# Shaping a nanobody against a DUF4404 family protein

The starting design is a nanobody (VHH) whose three binding loops, CDR1, CDR2 and CDR3, rest on an acid-rich helical surface of a DUF4404 family protein from Candidatus Methylospira mobilis. All structures and changes in binding described here are predictions, not measurements.

Target sequence: MMEKIMSKSEISRALDALRQEIDQIENSAHDDKQRLLALLDTIEDSQEERTEAEAPHALLSEVSEALTEFEVKHPSITGILNDILVILGNSGI

Starting nanobody: QVQLQESGGGLVQAGGSLRLSCAASGHTSSLRATGWFRQAPGKEREFVGAITSSGRVTSYADSVKDRFTISRDNAKNTVYLEMNNLKPEDTAVYYCAARKRVFLDLYDEDGYDYWGQGTQVTVSS

Computed backbone of the complex, before any changes:
Amino acid sequence: MMEKIMSKSEISRALDALRQEIDQIENSAHDDKQRLLALLDTIEDSQEERTEAEAPHALLSEVSEALTEFEVKHPSITGILNDILVILGNSGI
Amino acid sequence: QVQLQESGGGLVQAGGSLRLSCAASGHTSSLRATGWFRQAPGKEREFVGAITSSGRVTSYADSVKDRFTISRDNAKNTVYLEMNNLKPEDTAVYYCAARKRVFLDLYDEDGYDYWGQGTQVTVSS
């Protein structure tokens, strides 16, 4: 029970950090910004208690793809995406 | 294993409004986003807009951004396209499509796994 509370707090903080970094993406990278916002929304939706269970492996795969794609273009985001990948993998999402 | 059915198409005068529905059935819990596309005679199918499964994130083509609104009712597994201030250029078959992945360009039709049959919208001048 305490571990689930700690994991929920960890993911919430990581998602807040991700949102802050996405908000700073230049409008010239609008497509990248939109893709990251949709991913963020999907992760947030998966953490809501009323939402139907989503396939956690598929979501982890999408986070990993985002990390790989943006490693060079948006390096400030890659660390946060890696944190999210670890948290989601440990929680069994 | 997902079926999509559009409804609400028809004939409307320029300046009018129309609301399309896209009802989803089957394994809908796997879906991450729903999009609307349209195809006019003799033209390639083009993106209209999309909405994530939560309903919180939307994207629109520039040509419709200020006139069309996408929303969803998760209790009904239904996505809506509300079209206002319609123009003859909006005449097309409108398709809804759904996808299992969200981290792709939402405007790219190759990212969509399931497609409806389409509904005709005709805007008279």

Numbering runs sequentially along each chain, with no antibody scheme. In CDR3, Val102 and Phe103 lie against a partly nonpolar patch of the target, flanked by polar contacts from Arg101, Asp105 and Tyr107. CDR2 gathers Thr52, Ser54, Arg56 and Val57 around target Asp41, while Arg32 of CDR1 touches target Thr42. This design begins as the current lead.

## R101Y

What happens when tyrosine replaces Arg101 in CDR3? Predicted affinity falls. The arginine lies against target Glu62 and forms a salt bridge with Glu65, whereas the mutant cannot be placed reliably on the target. Losing a positive charge beside two glutamates is a plausible cause.

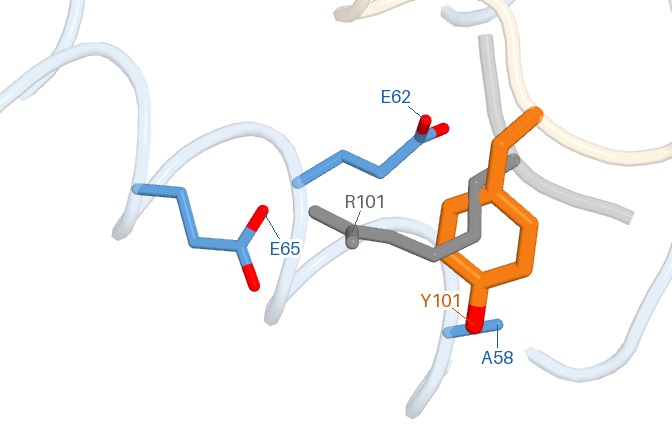
R101Y beside target Glu62 and Glu65, with the old side chain in gray, the new one in orange and target residues in blue. The close-ups each come from a single predicted structure, whose polar contacts are dashed; the description keeps to bonds found in a majority of the models.

## V102H

How does histidine fare in place of the neighboring Val102? Computed binding goes down sharply. Valine nestles against target Ala38, Leu39 and Thr42, and its backbone hydrogen-bonds to Glu62. The mutant has no dependable pose, but a polar ring probably suits this largely nonpolar spot poorly.

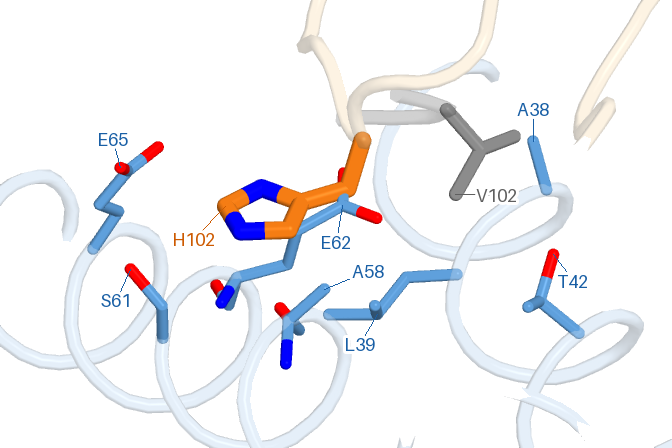
V102H laid onto the earlier pose, near target Ala38, Leu39, Thr42 and Glu62.

## F103R

What if Phe103 in CDR3 becomes arginine? Predicted affinity falls steeply. The phenyl ring touches target Arg35, Leu36, Leu39, Glu62, Glu65, Ala66 and Phe70, and no clear binding arrangement emerges without it. Arginine could in principle pair with the glutamates, but it likely cannot stand in for an aromatic ring among the hydrophobic residues.

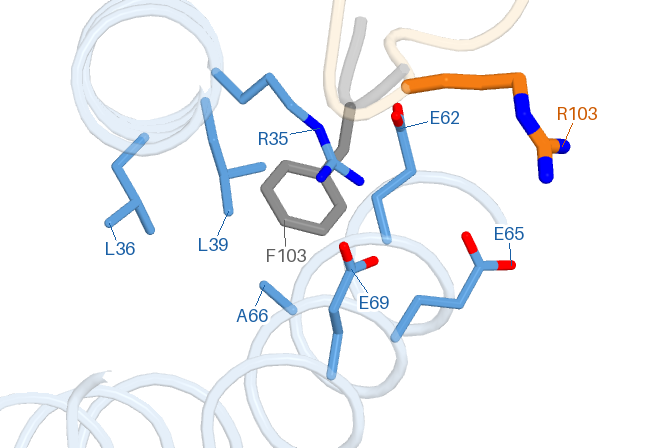
F103R overlaid on the earlier pose, near target Arg35, Leu36, Leu39 and Glu65.

## V102I

What does isoleucine do at binder position 102? Predicted affinity rises greatly, and this mutant becomes the current lead. Isoleucine keeps valine's contacts with target Ala38, Leu39 and Thr42, along with the backbone hydrogen bond to Glu62. Since the partners are unchanged, its extra carbon may simply fill the same space more snugly. Nearby, binder Asp105 now rests against target Arg35 and comes close to the like-charged Asp31.

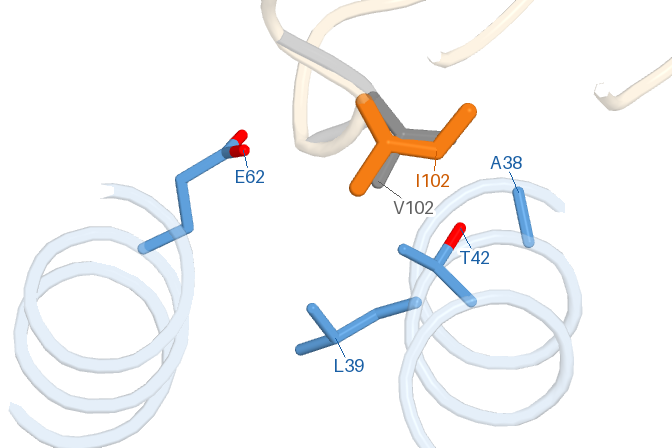
V102I with target Ala38, Leu39, Thr42 and Glu62.

## S54D

With Ile102 carried forward, what follows from turning Ser54 of CDR2 into aspartate? Computed binding goes far down. Serine hydrogen-bonds to target Asp41 and touches Asp45. The mutant's placement is uncertain, though a carboxylate beside those two acids would be expected to repel them.

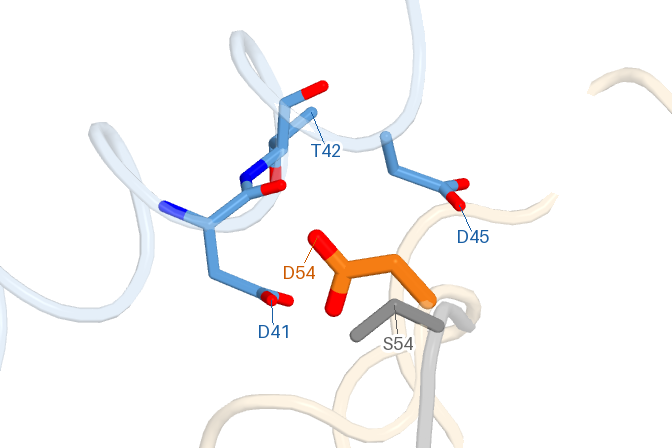
S54D laid onto the earlier pose, near target Asp41, Thr42 and Asp45.

## S54Y

And if binder Ser54 becomes tyrosine? Predicted affinity again falls by a wide margin, and no trustworthy pose results. Tyrosine keeps a hydroxyl but holds it at the end of a large ring, probably too far out to reproduce serine's bond to target Asp41.

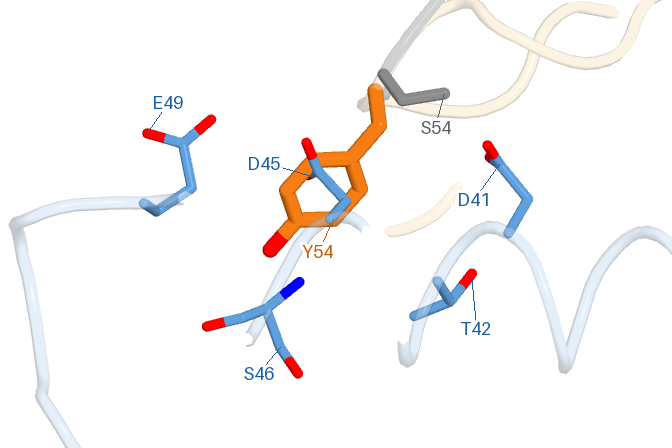
S54Y overlaid on the earlier pose, near target Asp41, Asp45, Ser46 and Glu49.

## V57I

How does the step from valine to isoleucine play out at position 57 in CDR2? Computed binding goes down heavily. Val57 leans on target Asp41, and the mutant has no well-defined fit. There may be no room for another carbon here, although the contacts do not establish that. The same replacement can have opposite effects in different surroundings.

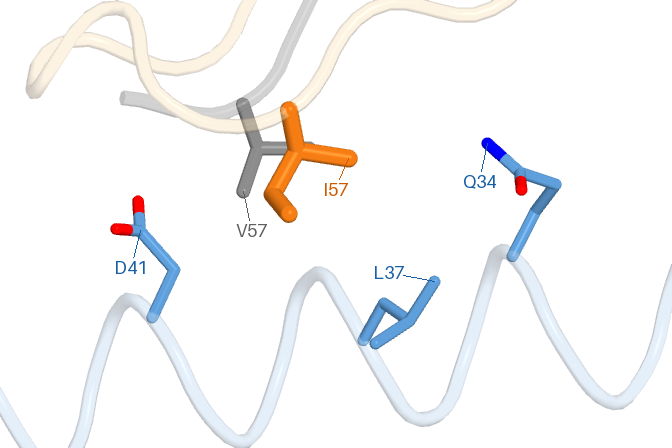
V57I with target Gln34, Leu37 and Asp41.

## R56E

What comes of reversing the charge at Arg56 in CDR2? The result is a large fall in predicted affinity. Arginine forms salt bridges with target Asp41 and Glu48. The mutant cannot be positioned with confidence, presumably because glutamate turns that attraction into repulsion.

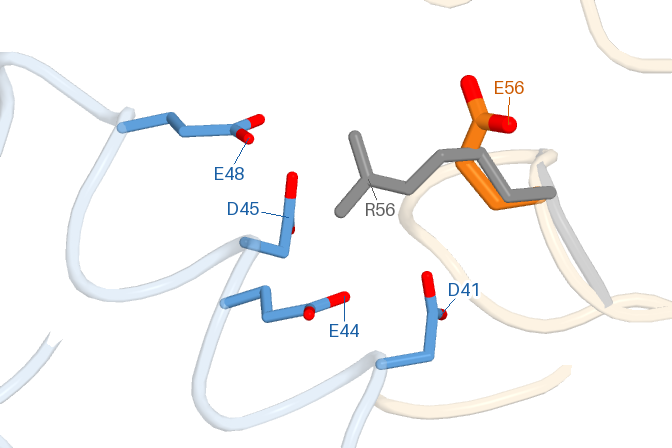
R56E laid onto the earlier pose, near target Asp41, Glu44, Asp45 and Glu48.

## R56K

What about lysine at the same binder position? Computed binding goes down, though less severely. Both salt bridges disappear, and lysine only grazes target Asp41. Positive charge alone seems insufficient: spanning the two acids may take arginine's longer reach and broad guanidinium group.

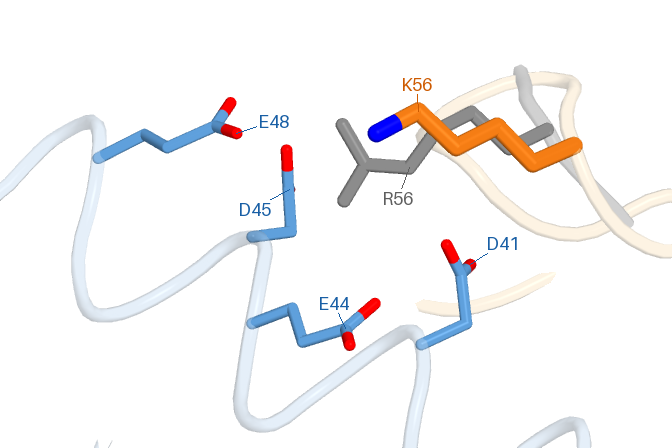
R56K with target Asp41, Glu44, Asp45 and Glu48.

## R32L

How does the design respond when Arg32 in CDR1 becomes leucine? Predicted affinity falls sharply. Arginine rests on target Thr42, and the mutant's pose is unresolved. That modest contact hardly explains so large a loss, though the positive charge may also help near an acidic surface.

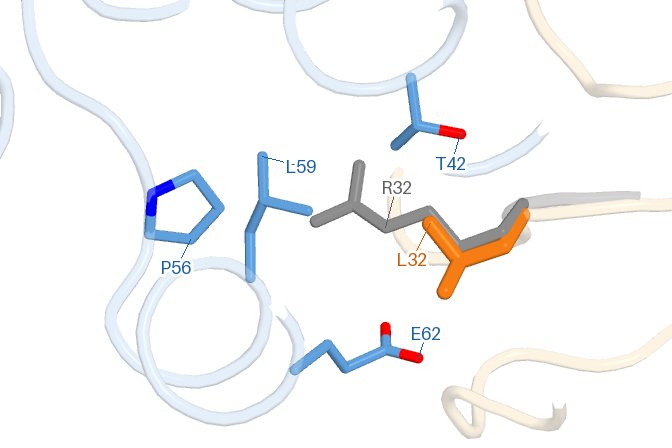
R32L overlaid on the earlier pose, near target Thr42, Pro56, Leu59 and Glu62.

## T58N

What is the effect of asparagine in place of Thr58 in CDR2? Computed binding goes down. Both of these polar residues merely brush target Gln34, so the contacts offer no explanation.

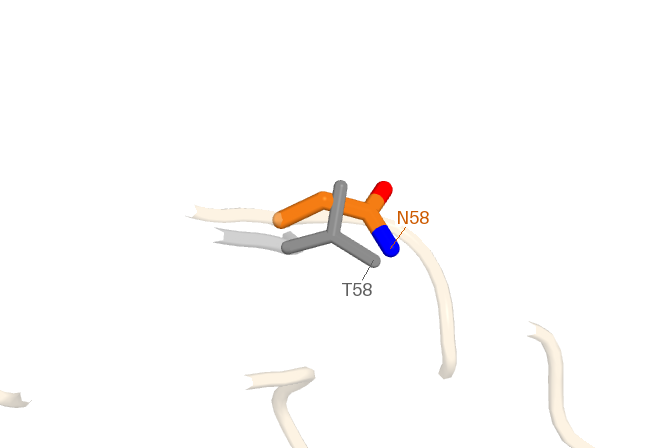
T58N, with no target residue close enough to be drawn.

## T52S

What if Thr52 in CDR2 is trimmed to serine? Predicted affinity falls a long way. Threonine touches target Ala38 and hydrogen-bonds to Asp41, while the mutant finds no reliable seat. Serine retains the hydroxyl, which suggests that threonine's methyl group supplies packing or holds that hydroxyl in position.

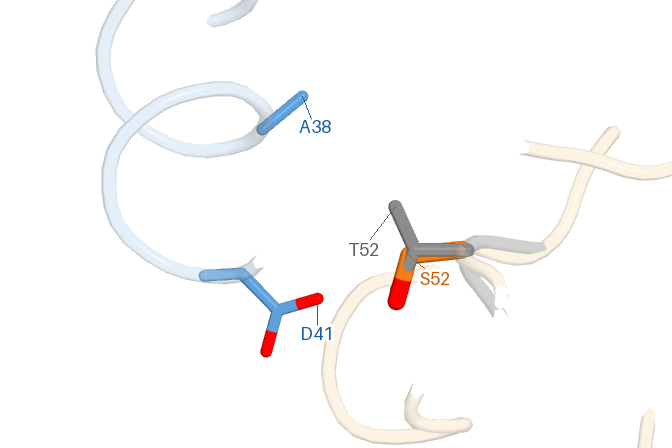
T52S laid onto the earlier pose, near target Ala38 and Asp41.

## S54N

How does asparagine compare with serine at binder position 54? Computed binding goes down steeply. Asparagine still touches target Asp45, but its hydrogen bond goes to that residue instead of Asp41. Elsewhere in the loop, Thr52 loses its hydrogen bond to target Asp41, Val57 its contact with the same residue, and Arg56 its salt bridge to target Glu48. Together with S54D and S54Y, this suggests that side chains larger than serine unsettle CDR2.

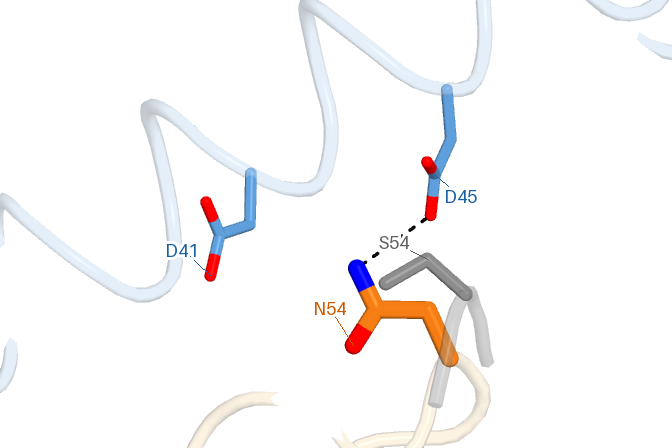
S54N with target Asp41 and Asp45.

## R101H

What happens with histidine at position 101 in CDR3? Predicted affinity falls greatly. In the current lead, Arg101 forms salt bridges with both target Glu62 and Glu65, and the mutant yields no convincing complex. Histidine is mostly uncharged at neutral pH, so, like tyrosine, it probably cannot replace that pairing.

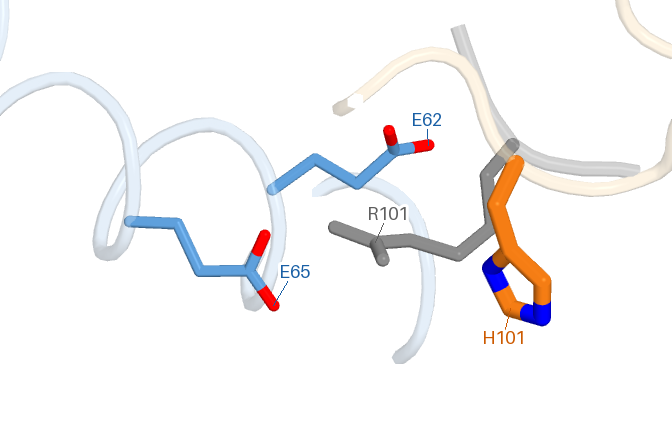
R101H overlaid on the earlier pose, near target Glu62 and Glu65.

## D105P

What does proline do in place of Asp105 in CDR3? Computed binding goes up, and the replacement joins V102I in the current lead. Proline keeps the contact with target Arg35 while removing a negative charge close to target Asp31. Relief of that repulsion is a likely reason, and the ring may also stiffen the loop. The gain comes even though binder Phe103 loses touch with target Leu39.

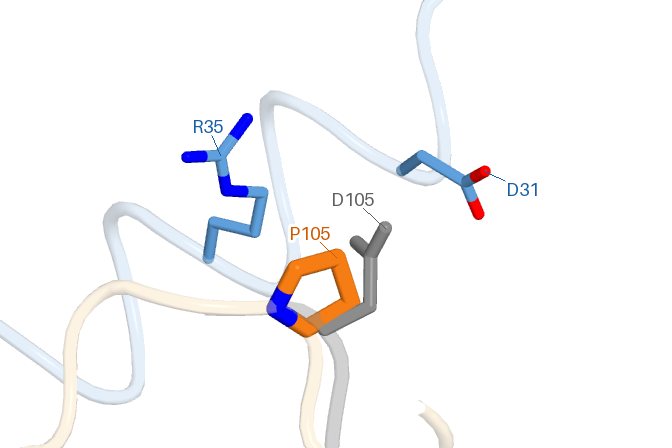
D105P with target Asp31 and Arg35.

## F103W

How does tryptophan fare at binder position 103? Predicted affinity rises, making this mutant the current lead. Tryptophan preserves the backbone hydrogen bonds to target Arg35 and Glu62, and the packing against Arg35, Glu65, Ala66, Glu69 and Phe70. It also reaches target Leu36, Leu39 and Glu62, and hydrogen-bonds to Glu69. The larger ring appears to cover the patch more fully, and it offers an NH donor that phenylalanine lacks.

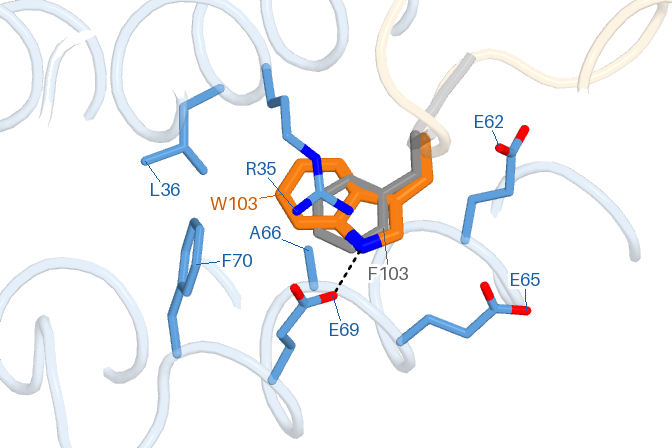
F103W with target Arg35, Leu36, Glu62, Glu65, Ala66, Glu69 and Phe70.

## V102I, F103W and D105P together

The best design overall carries V102I, F103W and D105P, all in CDR3. Its predicted affinity is far above that of the starting nanobody, and its interface is modelled with confidence.

Final nanobody: QVQLQESGGGLVQAGGSLRLSCAASGHTSSLRATGWFRQAPGKEREFVGAITSSGRVTSYADSVKDRFTISRDNAKNTVYLEMNNLKPEDTAVYYCAARKRIWLPLYDEDGYDYWGQGTQVTVSS

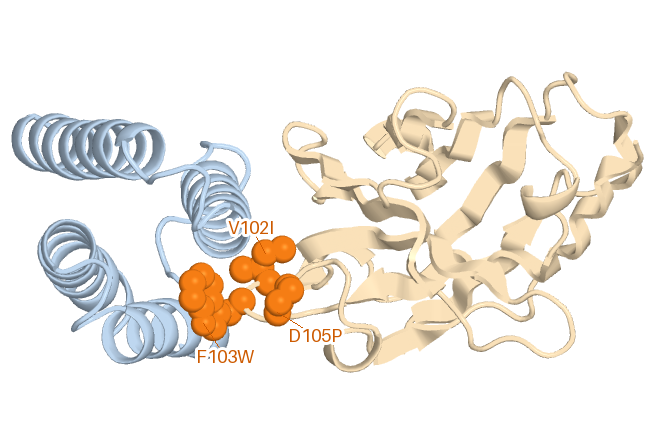
The whole final complex, with the target in pale blue, the binder in pale orange and the side chains that differ from the start as orange spheres.

## What this target wants from a binder

The predictions favor a hydrophobic center in CDR3. Binder position 102 does best with a branched aliphatic side chain, isoleucine over valine, against target Ala38, Leu39 and Thr42. Position 103 favors a large aromatic one, with tryptophan reaching target Leu36, Leu39 and Phe70 while bonding to Glu69. At position 105, near target Asp31, proline is preferred to aspartate.

Around that center, the predictions favor keeping the binder's arginines: Arg56 facing target Asp41 and Glu48, Arg101 beside target Glu62, and Arg32 on target Thr42. CDR2 appears to need a close fit around target Asp41, supplied by the small hydroxyl-bearing Thr52 and Ser54 and the compact Val57, with Thr58 best left in place.

The computed results argue against histidine or arginine in the hydrophobic center, acidic side chains facing the target's carboxylates, and extra bulk at binder position 54. In CDR2, even conservative replacements such as T52S, R56K and V57I lower predicted affinity.